User: Which surface of the target, a DUF5615 domain-containing protein from Bacteroidota, does this 66-residue minibinder cover?

Target: MKLLFDQNISHRILKILPDEYIGSTSIKSQKLIDSSDRAIWEFAKKNDYIIVTQDSDFNDLNSLFGFPPKIIWIRTGNLKTDEIAKILLEHADEIEEFNQDPNFGCFEILALKK

Starting binder: HLIVVIIQIKDGNIIVETDDEELAKKIIKELKKKGFPVEAKLNDRGKFEITSPESAYEKVLEVILQ

Folding the sequences together gives this model.
């Protein structure tokens, strides 16, 4: 599965992702930081990326234009980069099922610290 | 210690998954209190899985984020 990480997620995650996500990239690595959300959404669609984001903007685009691209929406406060990578590893099989199901467009993750 | 909740919407239903029993019970209770139909089971991943109409989404978020 190929992921495209939003700028709010450290591009350093690309060095610690599990092999299930080989070929993943970031908005920063693709030099898309100054691009509109719509342009980033179109890039992900064209290149078969799942967008990983921490805000609602890409989910709003999916509501308006549908999917693909699919969205992984991480709605968590101050998760460290390794915590995000760990969640992606621990849920990789579930995310693969999500990616293959034409009826799912958004995989919403809420993580709470106790 | 992270409590992780997965939310997906499929075919007009919200599907909520978590391994936290206390949170799962609270979600079920609050949804029933509001009159939503609720189906709950322990799934093949050993996690609590709660299904309700997608109209329950905002109430689910409210319970999780309290």
């Amino acid at each position: 599965m190929k992921l495209l990480f939003d700028q709010n997620i450290s591009h350093r995650i690309l060095k610690i992702l599990p092999d299930e996500y080989i070929g993943s990239t970031s908005i920063k690595s693709q030099k898309l930081i100054d691009s509109s959300d719509r342009a980033i959404w179109e890039f992900a669609k064209k290149n078969d990326y799942i967008i990983v984001t921490q805000d609602s903007d890409f989910n709003d685009l999916n509501s308006l234009f549908g999917f693909p691209p699919k969205i992984i929406w991480i709605r968590t406060g101050n998760l460290k980069t390794d915590e995000i990578a760990k969640i992606l590893l621990e849920h990789a099989d579930e995310i693969e099922e999500f990616n293959q199901d034409p009826n799912f467009g958004c995989f919403e993750i809420l993580a709470l610290k106790k | 210690h992270l409590i992780v909740v997965i939310i997906q919407i499929k075919d007009g239903n919200i599907i909520v998954e978590t391994d936290d029993e206390e949170l799962a019970k609270k979600i079920i209770k609050e949804l029933k209190k509001k009159g939503f139909p609720v189906e709950a089971k322990l799934n093949d991943r050993g996690k609590f899985e709660i299904t309700s109409p997608e109209s329950a989404y905002e109430k689910v978020l409210e319970v999780i984020l309290q």

Advisor: It covers the target's last strand and the helix and loops beside it. The binder's first strand pairs with that edge through backbone hydrogen bonds to target E108, L110, L112 and K114, while its second helix rests on R75, E108, L110 and L112. The structures are computed, and every effect on binding is judged from a prediction model's rating of the interface, without measurement.

User: With the start as the reference, what about I to L at position 3 and D to L at position 20?

Advisor: This mutant ranks lower. Binder residue 3 keeps its backbone bond, but its side chain moves from target K114 to L112, where binder L65 replaces I64 as a contact. Loop residue 20 stops grazing K114. Neither mutation can be singled out.

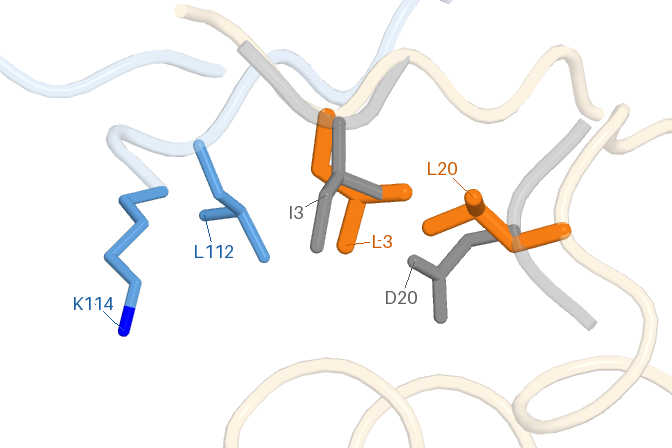
I to L at position 3 and D to L at position 20 near L112 and K114, with old side chains gray, new ones orange and target residues blue. The close-ups each come from a single predicted structure, whose polar contacts are dashed; the discussion ignores those that don't recur across predictions.

User: And D to K at position 44 with R to F at position 45?

Advisor: The pair is predicted to strengthen binding and becomes the reference. In this binder loop, K44 gains a salt bridge to target E97, while F45 gives up arginine's bridges to E94 and E97 and lies against D93 and E94. Binder K47 now bonds with target H91 and E94. Replacing an acid near this acidic helix plausibly helps.

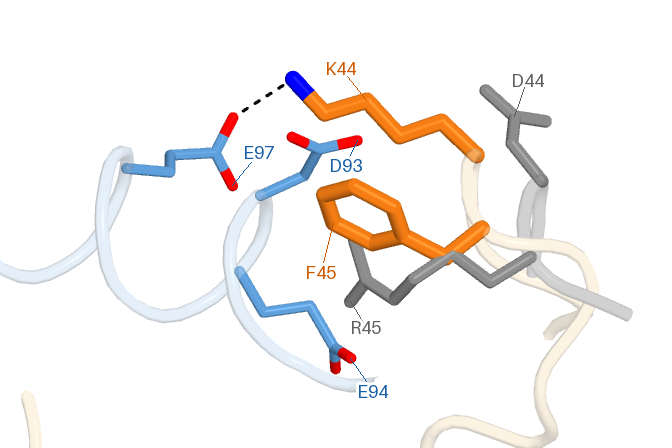
D to K at position 44 and R to F at position 45, by target D93, E94 and E97.

User: L to K at position 2 and Q to R at position 8?

Advisor: That comes out far behind in the prediction. Binder K2 bridges to target E83 but abandons I87 and A111, while R8 keeps glutamine's partners. The salt bridge may not repay the lost hydrophobic packing.

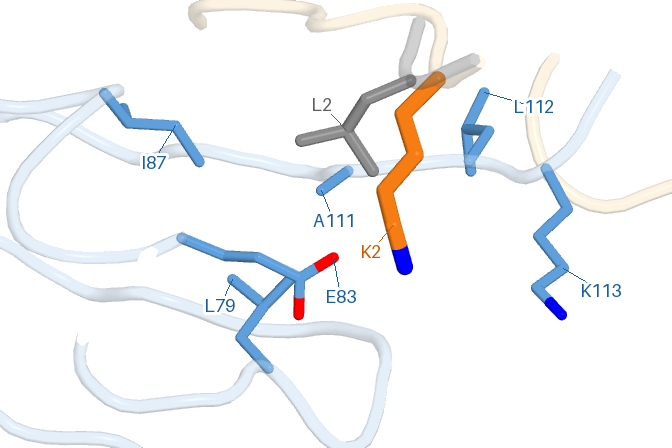
L to K at position 2, among target L79, E83, I87 and A111.

User: How about I to Y at position 3 and Q to I at position 8?

Advisor: It is far inferior by the score. Both residues keep their partners, although binder I15 loses target F104 and binder I64 loses L112. The contacts hardly explain so large a drop.

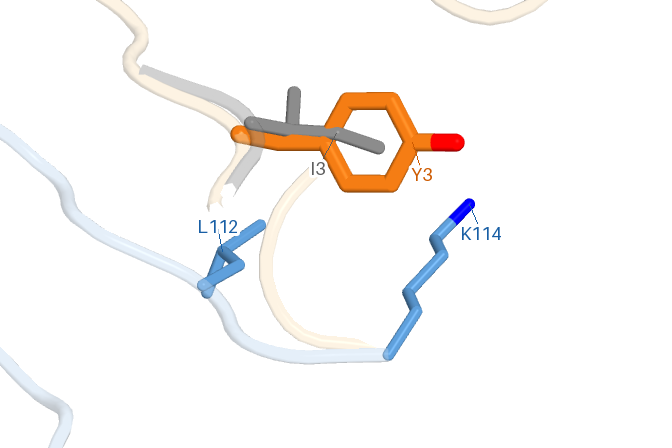
I to Y at position 3, beside target L112 and K114.

User: L to F at position 2 with V to W at position 4?

Advisor: The mutant ranks lower. Binder W4 reaches beyond target I87 to L79, I109 and A111, while F2 loses I87. Two large rings may compete for one hydrophobic patch.

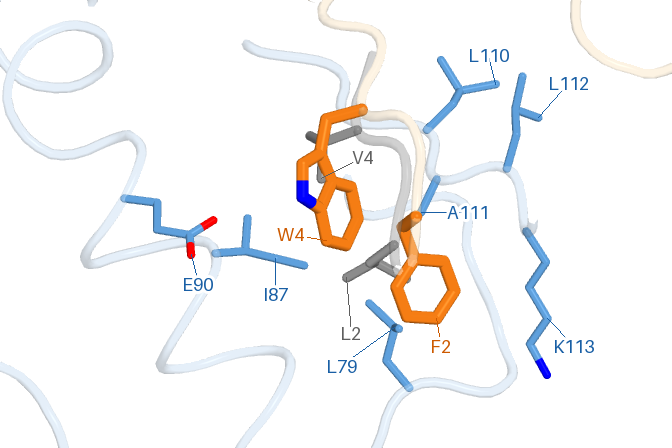
L to F at position 2 and V to W at position 4, near target L79, I87 and A111.

User: V to H at position 5 and I to W at position 6?

Advisor: These are predicted to weaken binding greatly, and the binder cannot be placed reliably. In the reference, V5 bonds to the backbone of target L110, and I6 nestles among H91, F107 and I109. Tryptophan may be too bulky there, though this remains a guess.

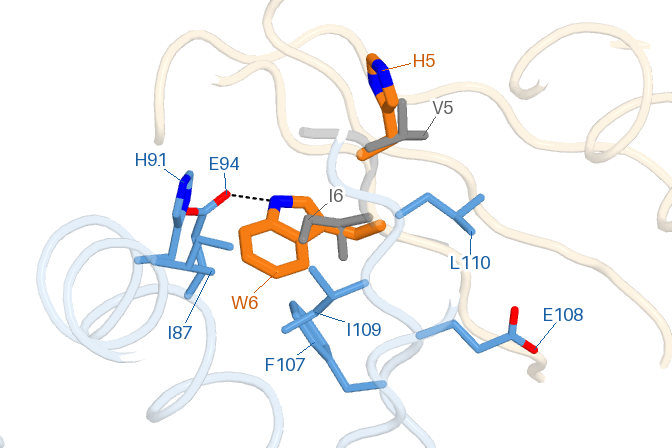
V to H at position 5 and I to W at position 6, with target H91, F107, I109 and L110.

User: What of Q to A at position 8 and K to L at position 10?

Advisor: This comes out behind in the prediction. Binder A8 still touches target F104 but no longer reaches F107, and uncharged L10 cannot keep the salt bridge to D101. Either loss could contribute.

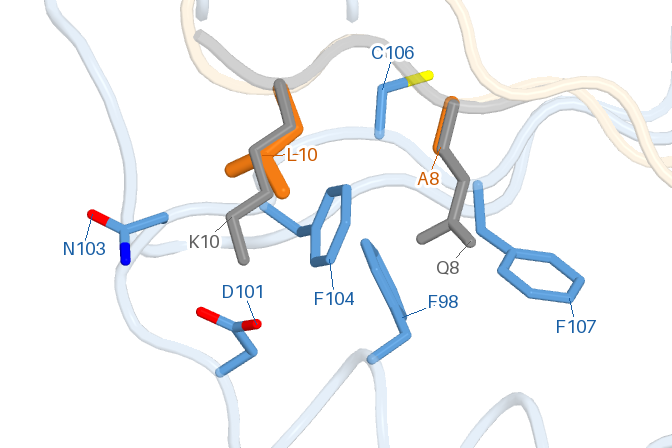
Q to A at position 8 and K to L at position 10, near target D101, F104 and F107.

User: L to Y at position 2 and I to H at position 7?

Advisor: It ranks far lower, and the binder shifts. Its residue 7 now pairs with the backbone of target G105 and C106 instead of E108, Y2 moves toward T76, and the backbone bonds to L112 and K114 vanish. The strand seems to slip out of register.

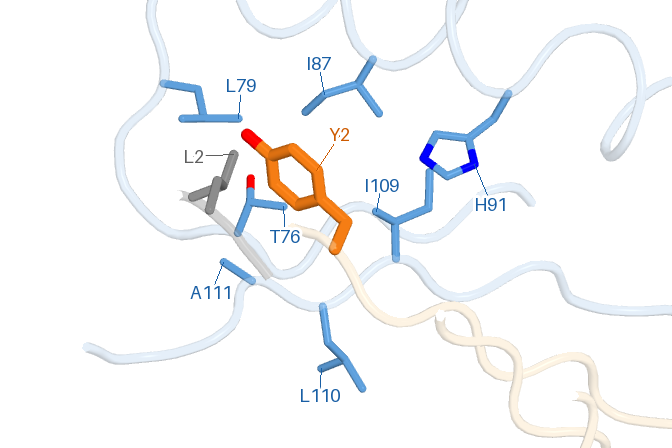
L to Y at position 2 near target T76, I87 and I109, with the old binder laid onto the new pose.

User: And L to Y at position 2 with Y to W at position 57?

Advisor: By the score, that is far inferior. Binder Y2 gains a hydrogen bond to target E83 but leaves I87. On the binder's second helix, Y57 hydrogen-bonds to target R75 and E108, whereas W57, lacking the hydroxyl, finds no lasting partner. Losing that polar anchor probably matters.

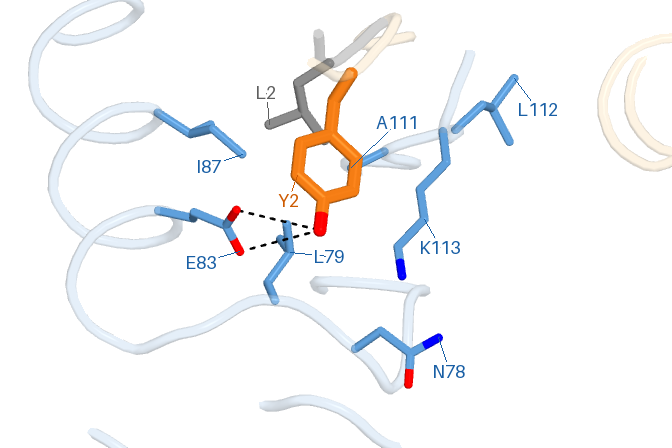
L to Y at position 2, among target L79, E83, I87 and K113.

User: V to I at position 5 and I to A at position 7?

Advisor: The prediction puts this far behind. Binder I5 adds packing against target L110 and L112, but the short A7 loses L110. Both backbone bonds survive, which suggests that strand pairing alone is not enough.

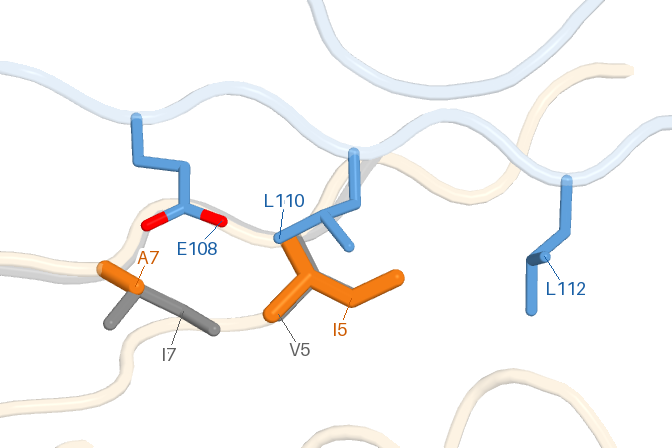
V to I at position 5 and I to A at position 7, along target E108, L110 and L112.

User: I to K at position 3 with I to N at position 7?

Advisor: Binding is predicted to weaken. Binder K3 stops leaning on target K114, perhaps through charge repulsion. N7 adds a hydrogen bond to target E108 but gives up the nonpolar contact with L110.

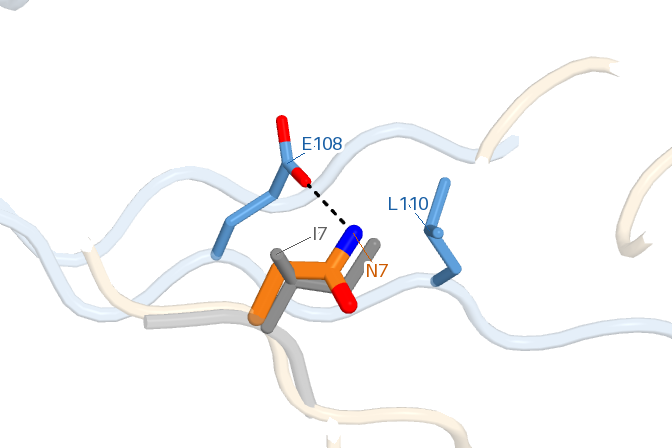
I to N at position 7, beside target E108 and L110.

User: What about I to L at position 7 and E to S at position 17?

Advisor: It ranks about level, so the reference stays. Binder L7 touches target E108 and L110 just as isoleucine does. On the second strand, S17 removes a negative charge close to target E94, with no evident net benefit.

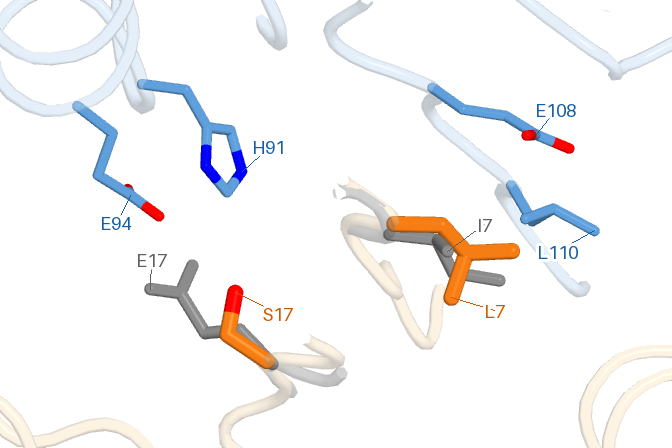
I to L at position 7 and E to S at position 17, with target E94, E108 and L110.

User: L to F at position 2 and K to E at position 10?

Advisor: Predicted binding is essentially unchanged, and neither mutation is kept. Binder F2 trades target I87 for E83 and L112. E10 stays against target N103 and F104 without the D101 salt bridge, suggesting that bridge is dispensable.

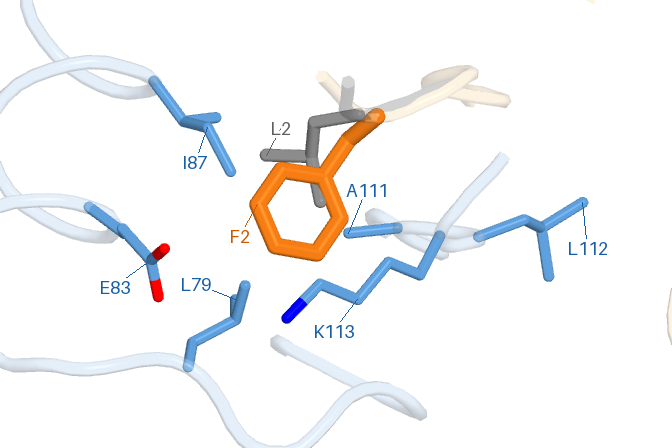
L to F at position 2, among target L79, E83, I87 and L112.

User: V to Y at position 5 with L to I at position 65?

Advisor: This mutant is far inferior by the score. Binder Y5 covers target L110 and L112, while helix residues 65 and 64 lose those respective contacts. The ring may displace the helix, although the branched I65 could also fit poorly.

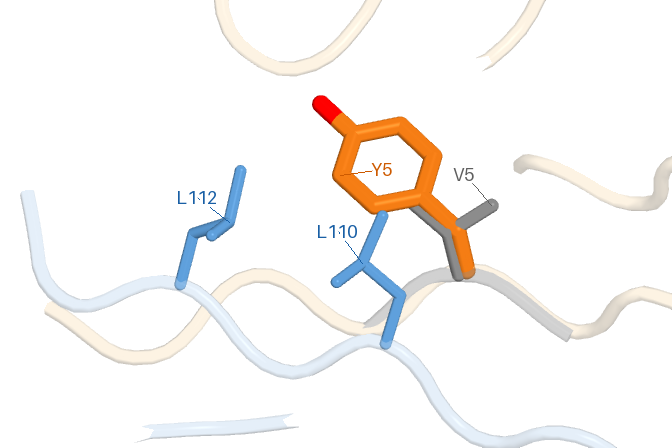
V to Y at position 5, by target L110 and L112.

User: I to R at position 7 and Q to R at position 8?

Advisor: They come out behind in the prediction. Binder R7 leaves target E108 and L110 for F104 and F107, formerly residue 8's partners, while R8 bonds to the C106 backbone and bridges to E108. The strand apparently rearranges to accommodate the charges.

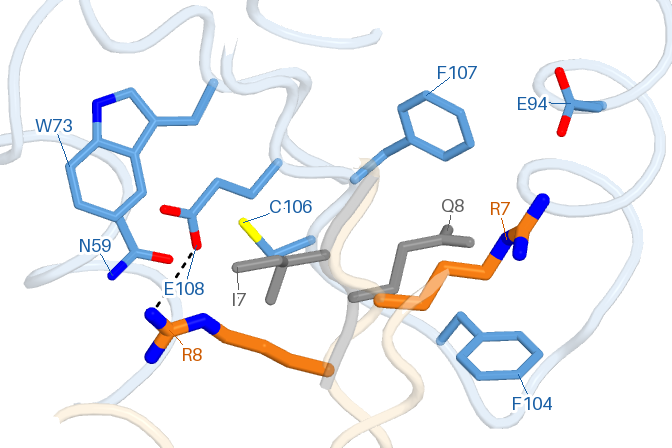
I to R at position 7 and Q to R at position 8 near target F104, F107 and E108, with the old binder overlaid on the new pose.

User: V to T at position 4 and I to H at position 7?

Advisor: That ranks far lower. Binder residue 4 moves from target I87 to F107, and H7 loses L110 and shifts its backbone bond from E108 to C106. Histidine here again accompanies altered pairing, a likely cost.

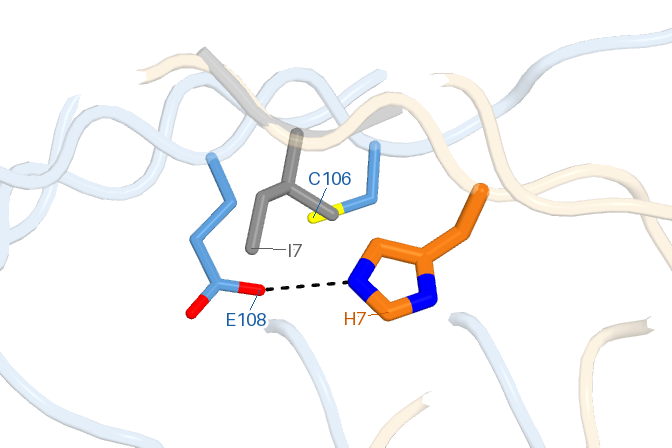
I to H at position 7 by target C106 and E108, with the old binder superimposed on the new pose.

User: H to S at position 1 with K to F at position 10?

Advisor: It is superior by the score and becomes the reference. Binder S1 keeps the backbone bond to target K114, F10 drops the D101 bridge but stays on N103 and F104, and V4 gains H91. An aromatic ring may suit target F104, though the two mutations' effects cannot be separated.

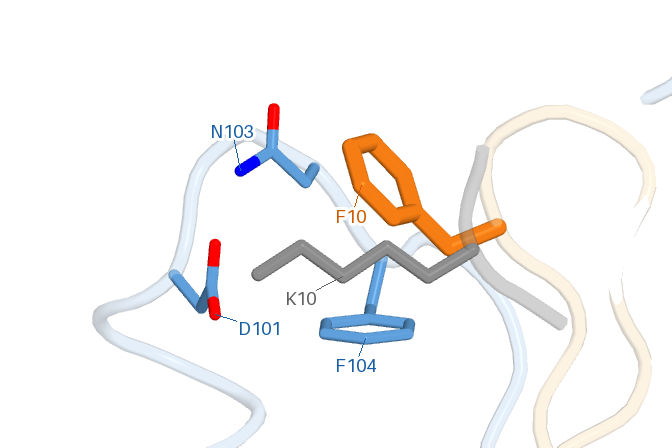
K to F at position 10, beside target D101, N103 and F104.

User: I to T at position 6 and I to L at position 7?

Advisor: The pair is predicted to weaken binding. Binder T6 retains target F107 but loses H91 and I109. Since L7 keeps its contacts and appears tolerated in an earlier mutant, the smaller, polar threonine is the likelier cause.

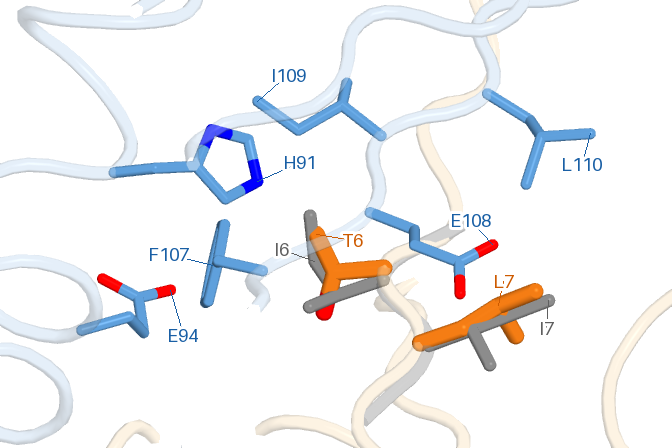
I to T at position 6 and I to L at position 7, with target H91, F107, I109 and L110.

User: Q to H at position 8 and L to A at position 65?

Advisor: This falls far behind in the prediction. Binder H8 still meets target F104 and F107, but A65 no longer reaches L110, which may loosen the helix's hold.

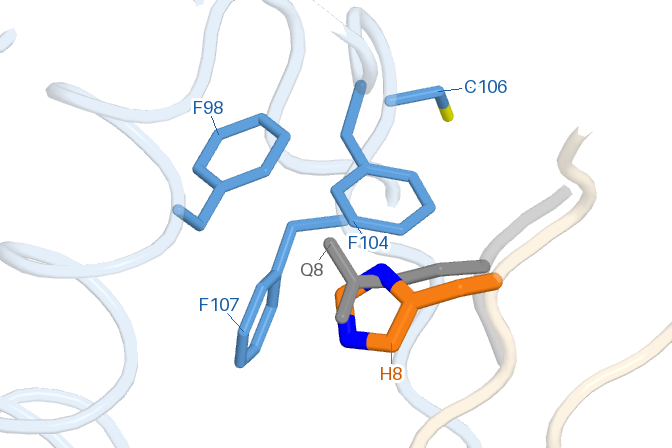
Q to H at position 8, near target F98, F104, C106 and F107.

User: Which design is best overall?

Advisor: The reference carrying S1, F10, K44 and F45, which ranks far higher than the start and has a confidently predicted interface.

Final binder: SLIVVIIQIFDGNIIVETDDEELAKKIIKELKKKGFPVEAKLNKFGKFEITSPESAYEKVLEVILQ

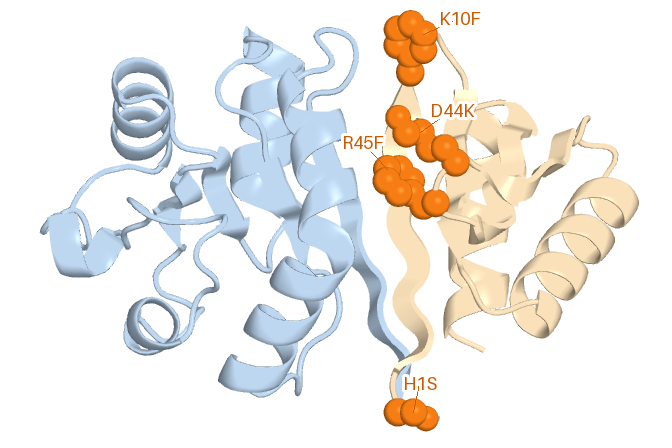
The final complex, with the target pale blue, the binder pale orange and side chains that differ from the start as orange spheres.

User: So what does this target want from a binder?

Advisor: The predictions favor a strand held in register by backbone bonds from binder positions 1, 3, 5 and 7. Because the mutations come in pairs, individual preferences are inferences, but moderate aliphatic side chains seem to suit positions 2 to 7. These include leucine at 2 against target L79 and I87, isoleucine at 6 against H91, F107 and I109, and isoleucine or leucine at 7 against L110.

Around that strand, they favor binder Q8 and F10 by target F104, with K44, F45 and K47 along the acidic helix. On the binder's second helix, they favor Y57 bonding to target R75 and E108, and hydrophobic L61, I64 and L65 covering L110.

They disfavor bulky rings at binder positions 3 to 6, polar or tiny residues at 7, shortening at 6 or 65, and losing the hydroxyl at 57. On the strand, mutants that gain a polar bond while giving up hydrophobic packing consistently rank lower.